The target was a bacterial MPN domain-containing protein, and the binder was a nanobody of 118 residues. Positions are numbered sequentially along each chain, without an antibody numbering scheme.

Target sequence: MLVINRTVLEAVIAQAREELPYEACGYLAEKNGLVEAAISLTNIDKAADHFSLDPAEQFAAIKAMRGQGQHLRAVYHSHPETPARPSLEDIRLAYDPEISYVIISLADPERFEVKSFRISQGQVSSEEIQLVDEPSLG

Starting nanobody: QVQLVETGGGLVQAGGSLRLSCATSGFDFGLYAMGWYRQAPGKERELVASISRRGRTNYADSVKGRFTISRDNAKNTISLEMNSLKPDDTAVYYCNIEFPGRQTGGNWGQGTQVTVSS

The site on the target included a helical face bearing Pro55, Gln58, Phe59, Ile62, Lys63 and Arg66, strand residues such as Tyr27 and Leu72, and loop residues such as Leu53, Tyr95 and Glu98. Initially, the nanobody's CDR1 lay against the helix, CDR2 met target Glu98, and CDR3 reached across the helix, strands and loops. All structures were computer models, and all effects on binding were predicted from them rather than measured.

## Candidate 1: R102G

With R102G in CDR3, the nanobody was expected to bind far better than the starting design. Arg102 had rested against target Ser52 and Leu93, with its backbone hydrogen-bonded to target Leu53. Gly102 bonded to the backbone of Leu93 instead, while binder Gln103 took over the contact with Leu53. Binder Leu47 gained packing on target Tyr95, although CDR3 lost backbone hydrogen bonds to that residue and to target Tyr27. Glycine is small and flexible, and may have let the loop settle more comfortably. This became the best design so far.

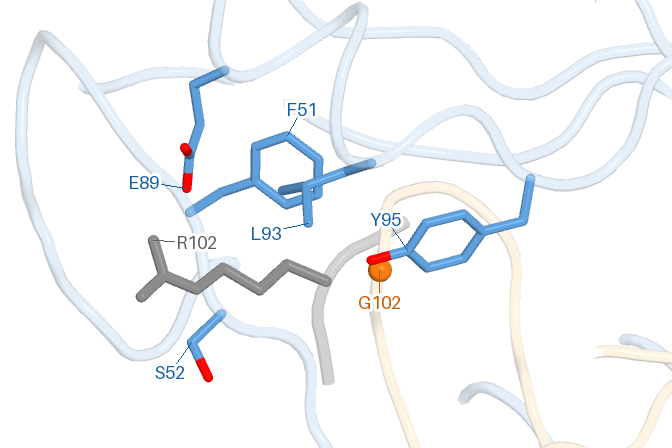
R102G near target Ser52, Leu93 and Tyr95, with the old side chain in gray, the new residue in orange and target residues in blue. These views use one predicted model apiece and draw its polar contacts as dashes; a bond that most other predictions lack is treated as absent in the text.

## Candidate 2: F27Q+G105L

In the F27Q+G105L variant, predicted binding was much weaker than in the best design so far. Phe27 in CDR1 had grazed target Phe59, and Gly105 in CDR3 had grazed target Pro55. The variant could not be placed reliably on the target. Losing an aromatic ring or crowding a glycine position could have been responsible, and both substitutions were dropped.

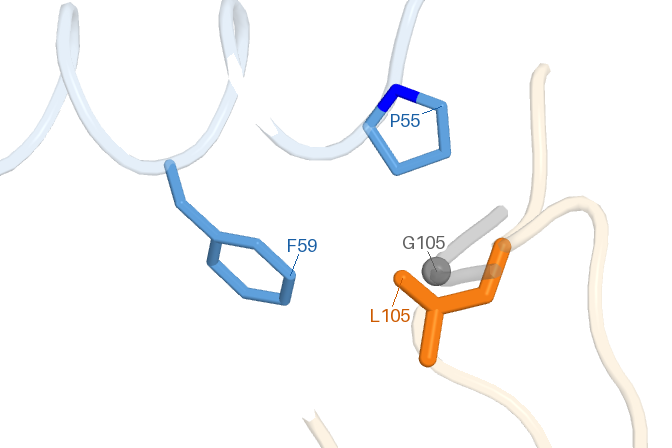
G105L beside target Pro55 and Phe59.

## Candidate 3: F27Y+I97M+Q103F+G105E

The F27Y+I97M+Q103F+G105E variant was predicted to bind far worse and was discarded. Besides altering binder positions 27 and 105, it replaced CDR3's Ile97, which lay on target Phe59, and Gln103, which touched target Leu53 and Gln58. Phenylalanine could not reproduce the glutamine's side-chain hydrogen bond to the Leu53 backbone. However, no dependable model of the complex emerged, and no single substitution could be blamed.

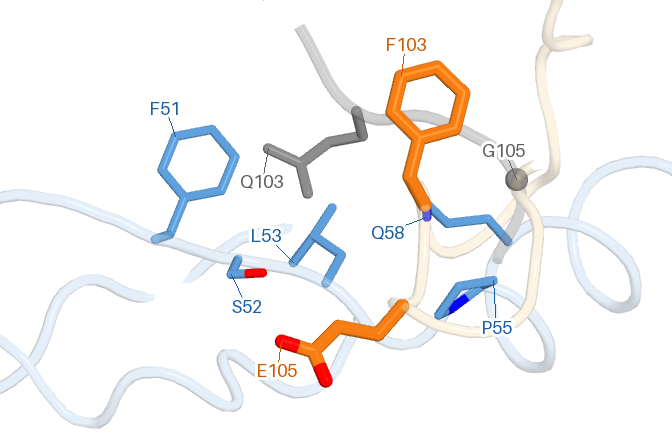
Q103F and G105E near target Leu53, Pro55 and Gln58, with the variant overlaid on the earlier design's pose.

## Candidate 4: G106R

G106R in CDR3 appeared to impair predicted binding severely. Gly106 had only skimmed target Pro55. Arginine packed against that proline and hydrogen-bonded to target Ser52, but binder Gln103 lost contact with target Gln58. A long, charged side chain may have disturbed the loop at a cost its new contacts could not repay. Glycine was retained.

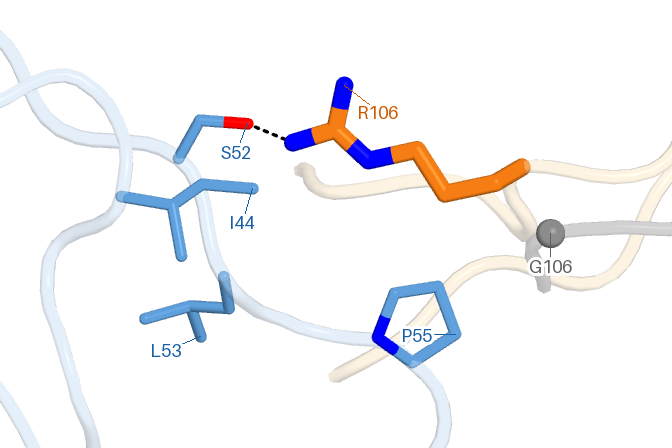
G106R beside target Ser52, Leu53 and Pro55.

## Candidate 5: R54V

Judged against the best design so far, the R54V variant's predicted hold was neither firmer nor looser. Arg54 in CDR2 had made only marginal contact with target Glu98, and valine made no consistent contact. Despite its complementary charge, this arginine seemed to contribute little. The substitution was not carried forward.

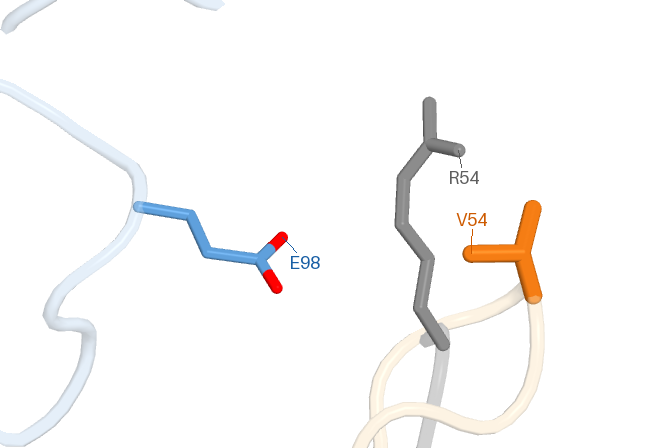
R54V near target Glu98.

## Candidate 6: Y32L

Y32L in CDR1 sent predicted binding sharply down. Tyr32 had covered target Phe59 and Ile62, whereas the leucine variant had no trustworthy binding position. Leucine is hydrophobic but lacks a broad, flat ring, so the result suggested that this patch depended on shape as well as nonpolar character. Tyrosine stayed.

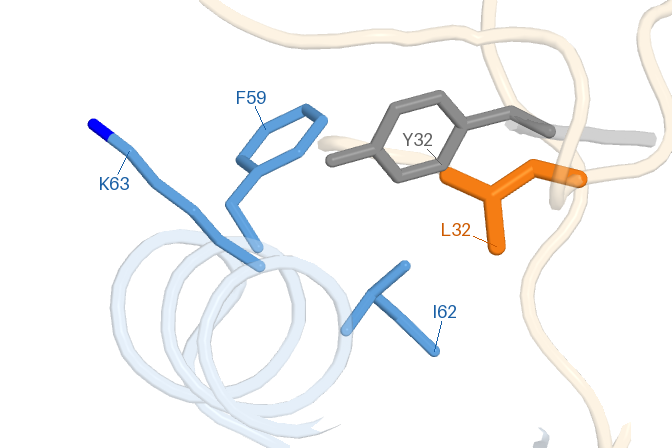
Y32L near target Phe59, Ile62 and Lys63.

## Candidate 7: F27L+R54H+F99Q+G101L

Given F27L+R54H+F99Q+G101L, the variant was expected to fall far short of the best design so far. Binder Leu27 still brushed target Phe59, and His54 hydrogen-bonded to target Glu98. In CDR3, Gln99 kept the phenylalanine's contacts with target Gln58 and Phe59, while Leu101 reached target Tyr27, Phe51, Leu53 and Val75, where glycine had made little contact.

Binder Arg53 also gained a salt bridge to target Asp96, but the hydrogen bonds from binder Gly102 and Gln103 to the target backbone disappeared. The bulky leucine may have displaced the loop, or the polar glutamine may have suited Phe59 poorly. The set was rejected.

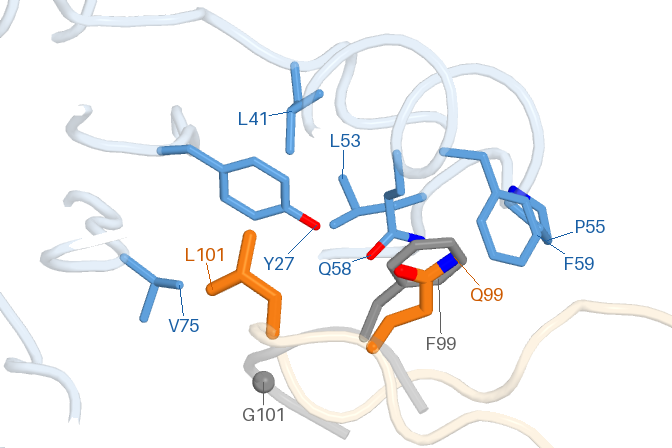
G101L and F99Q among target Tyr27, Leu53, Gln58, Phe59 and Val75.

## Candidate 8: S52R+R54K+R56N+F99V

In the S52R+R54K+R56N+F99V variant, computed binding was far weaker, and its placement was uncertain. The CDR2 substitutions all faced target Glu98, and R56N removed the charge that had formed a salt bridge there. F99V shrank the side chain lying on target Gln58 and Phe59. Either change could have mattered, but their effects were not separated. None of the substitutions was kept.

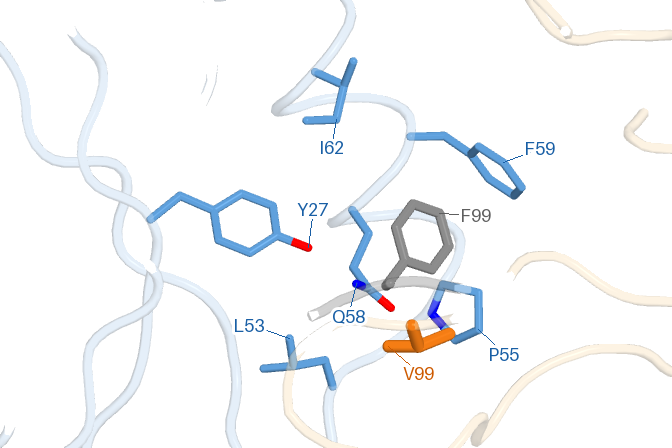
F99V near target Pro55, Gln58, Phe59 and Ile62.

## Candidate 9: Y32F+G106K

The Y32F+G106K variant was expected to bind much worse and was set aside. Binder Phe32 preserved the packing on target Phe59 and Ile62, and Lys106 leaned on target Pro55. Elsewhere, binder Arg56 lost packing on target Glu98, Gly102 lost its bond to target Leu93, and Gln103 left target Gln58. The resemblance to G106R cast suspicion on the long, positive lysine, although loss of the tyrosine hydroxyl could also have contributed.

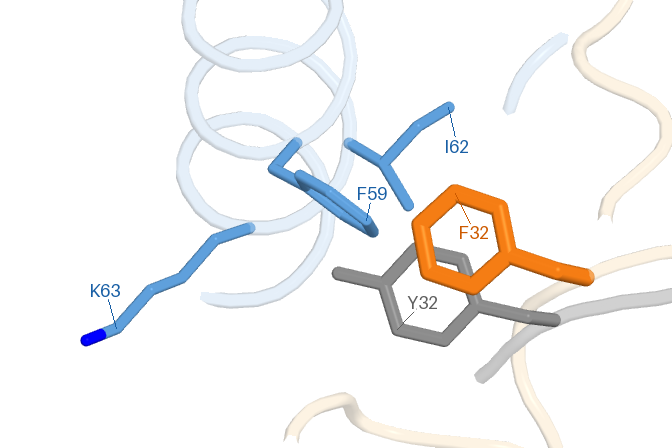
Y32F beside target Phe59, Ile62 and Lys63.

## Candidate 10: E98L

E98L in CDR3 appeared to improve predicted binding. The binder's glutamate had packed on target Tyr95. Leucine kept that contact, the backbones of binder Leu98 and Phe99 hydrogen-bonded to the tyrosine, and binder Ala33 packed against it. A nonpolar side chain plausibly suited the ring better than a carboxylate, which is costly to shield from water. Binder Leu47, Gly102 and Gln103 gave up contacts, yet this became the best design so far.

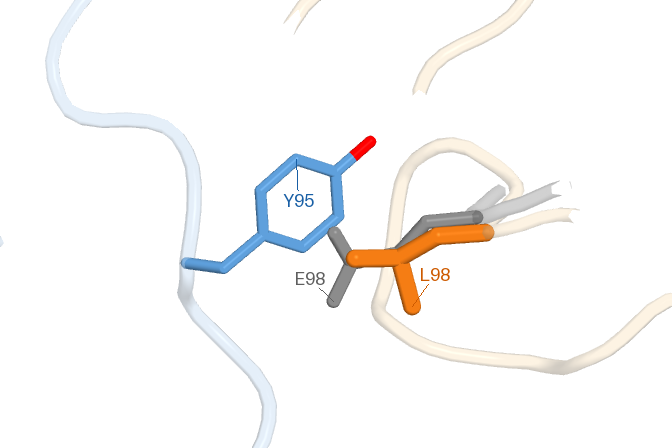
E98L against target Tyr95.

## Candidate 11: Y32F+G105K

Against that design, the Y32F+G105K variant's modelled hold was far looser. Binder Phe32 again covered target Phe59 and Ile62, while Lys105 reached target Ile44 and formed a salt bridge with Asp45. Binder Pro100 and Gln103 also gained contacts, but Ala33 lost its packing on target Tyr95, Leu98 lost its hydrogen bond there, and Phe99 left target Ile62. The new ion pair may have come at the expense of the central fit, though Y32F could not be cleared. Both were dropped.

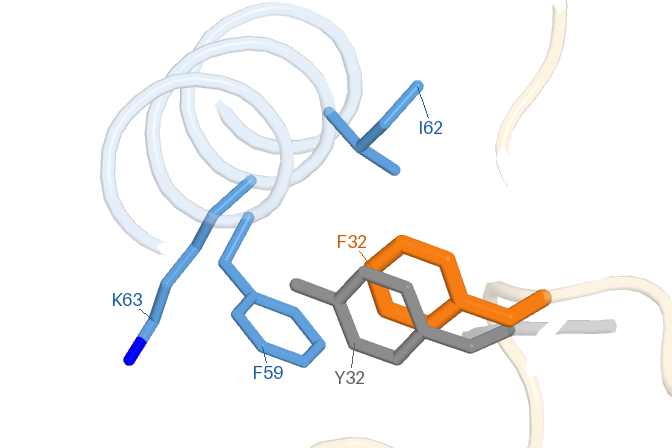
Y32F with target Phe59, Ile62 and Lys63.

## Candidate 12: Q103D

Q103D in CDR3 left predicted binding about level. Glutamine had packed on target Leu53, whereas aspartate hydrogen-bonded to its backbone. An unfavorable approach between binder Arg53 and target Arg66 also vanished. Exchanging packing for a polar contact seemed an even trade, and the best design so far was unchanged.

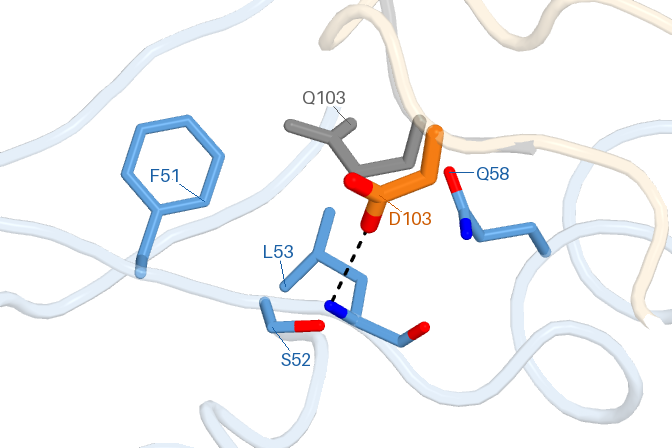
Q103D near target Ser52, Leu53 and Gln58.

## Candidate 13: L31W+I97L

With L31W+I97L, the variant was expected to surpass the best design so far. Leu31 in CDR1 had touched only target Arg66, but tryptophan spread across Ile62, Lys63 and Arg66. Its large ring suited both the isoleucine and the hydrocarbon stems of the basic residues. Binder Leu97 maintained the packing on target Phe59, while Phe99 lost contact with target Ile62. Broader coverage by tryptophan was a plausible explanation, but it was not tested alone. Both substitutions were carried forward.

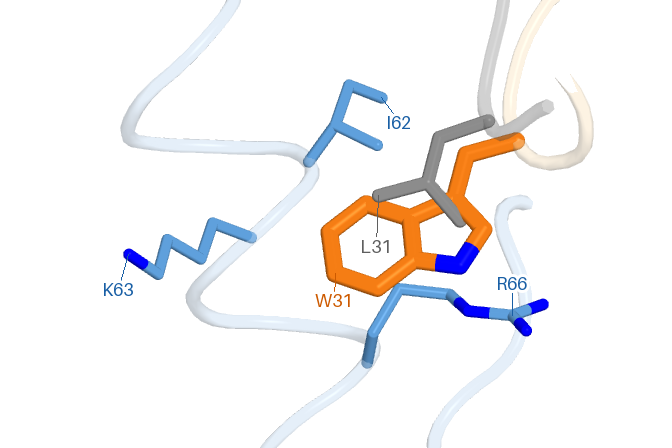
L31W against target Ile62, Lys63 and Arg66.

## Candidate 14: W31Y+R54M+N58K+L97R

In the W31Y+R54M+N58K+L97R variant, predicted binding was much weaker, and no convincing complex was obtained. The substitutions reduced the ring at binder position 31, removed the charge at 54, replaced CDR2's Asn58, which had hydrogen-bonded to the backbone of target Tyr95, and put a charge where Leu97 had met target Phe59. The earlier tolerance of R54V made position 54 a less likely cause, but the others could not be distinguished. The set was discarded.

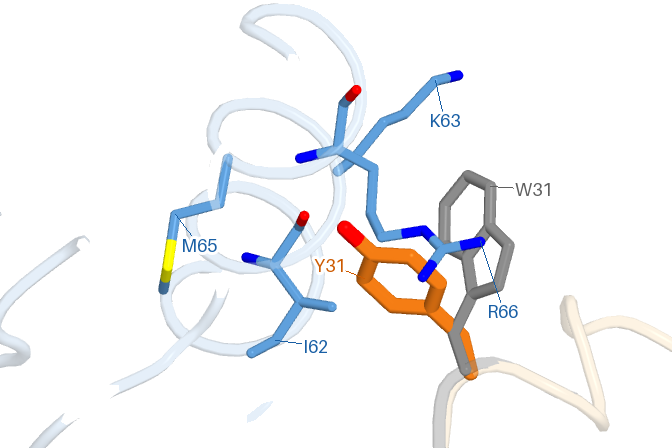
W31Y near target Ile62, Lys63, Met65 and Arg66, with the variant overlaid on the earlier design's pose.

## Candidate 15: G30S+S50D+Q103D+G106P

The G30S+S50D+Q103D+G106P variant was predicted to bind better, and it became the best design so far. Ser30 in CDR1, like glycine, made no lasting contact, and Asp50 in CDR2, like serine, only grazed target Tyr95. Binder Asp103 replaced several faint contacts with a hydrogen bond to target Gln58. Binder Pro106 packed on target Pro55 and Phe59, although Leu98 lost its hydrogen bond to Tyr95.

Unlike arginine or lysine, proline is compact and uncharged, and it may have stiffened the loop while filling out this contact. Since Q103D had earlier been neutral, proline was an attractive explanation, but the gain belonged to the whole set.

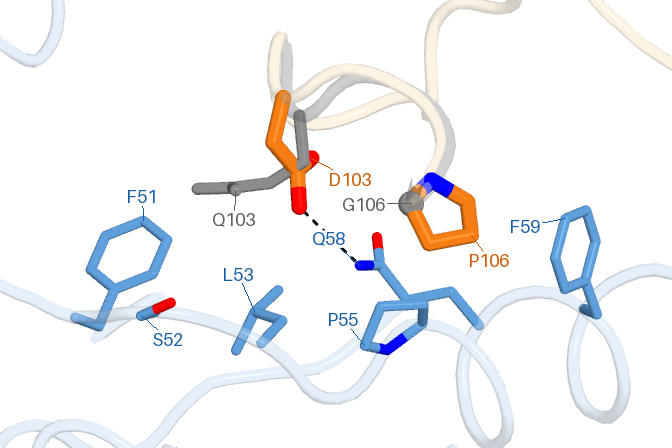
Q103D and G106P near target Leu53, Pro55, Gln58 and Phe59.

## Candidate 16: F27P

F27P in CDR1 appeared to impair predicted binding. Proline gave up the phenylalanine's slight contact with target Phe59, and binder Trp31 shifted from target Lys63 toward Met65. Binder Asp28 and Arg53 gained salt bridges to target Arg66 and Asp96, respectively, and the repulsive approach of Arg53 to Arg66 was relieved. These contacts did not readily explain the decline; Phe27 may have supported the shape of CDR1. It was retained.

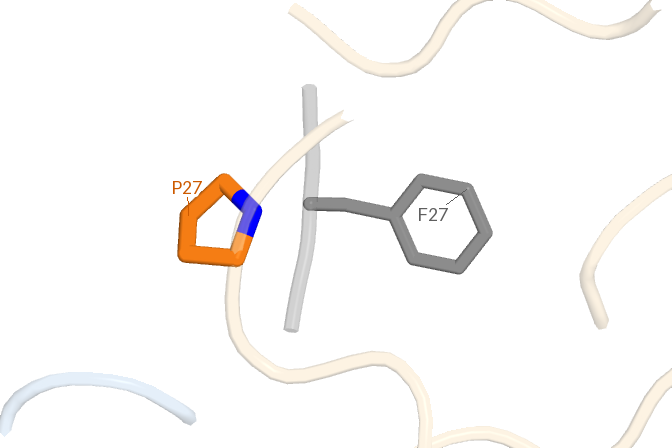
F27P, with the old binder overlaid on the new pose and no target residue close enough to be drawn.

## The resulting design and the target's preferences

Candidate 15 was the best overall, carrying G30S+L31W+S50D+I97L+E98L+R102G+Q103D+G106P. It was predicted to bind far better than the starting nanobody, and its interface was modelled with confidence.

Final nanobody: QVQLVETGGGLVQAGGSLRLSCATSGFDFSWYAMGWYRQAPGKERELVADISRRGRTNYADSVKGRFTISRDNAKNTISLEMNSLKPDDTAVYYCNLLFPGGDTGPNWGQGTQVTVSS

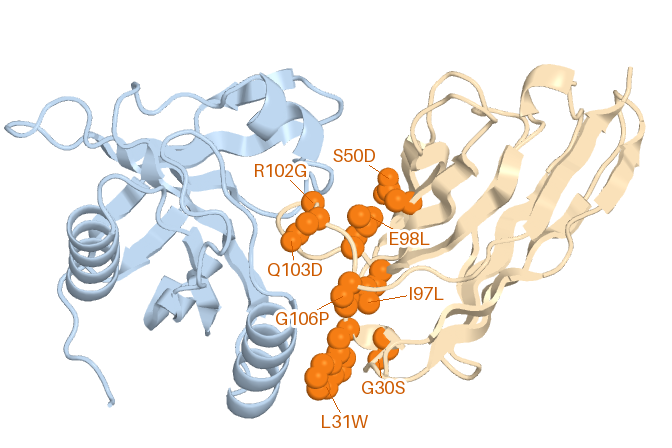
The final complex, with the target in pale blue, the binder in pale orange and side chains that differ from the start as orange spheres.

The predictions favored nonpolar coverage of the target's helix around Phe59 and Ile62. On the binder, this meant aromatic rings at 31, 32 and 99, supported by Val2, Leu97 and a compact Pro106, with Pro100 reaching target Tyr27, Ile62 and Leu72. At target Tyr95, they favored leucine over glutamate at binder position 98, alongside Ala33 and a backbone hydrogen bond from Phe99. Glycine was strongly preferred to arginine at binder position 102. Position 103 accepted either glutamine or aspartate, and although binder Arg54 and Arg56 faced target Glu98, the former seemed replaceable.

The clearest choices to avoid were leucine at binder position 32, arginine at 106 and proline at 27. Replacing Gly101, Gly105 or Phe99, or putting phenylalanine at 32, also accompanied predicted losses, though only in combinations. Added salt bridges did not ensure improvement, and the predictions generally favored close nonpolar packing that left CDR3 room to fit.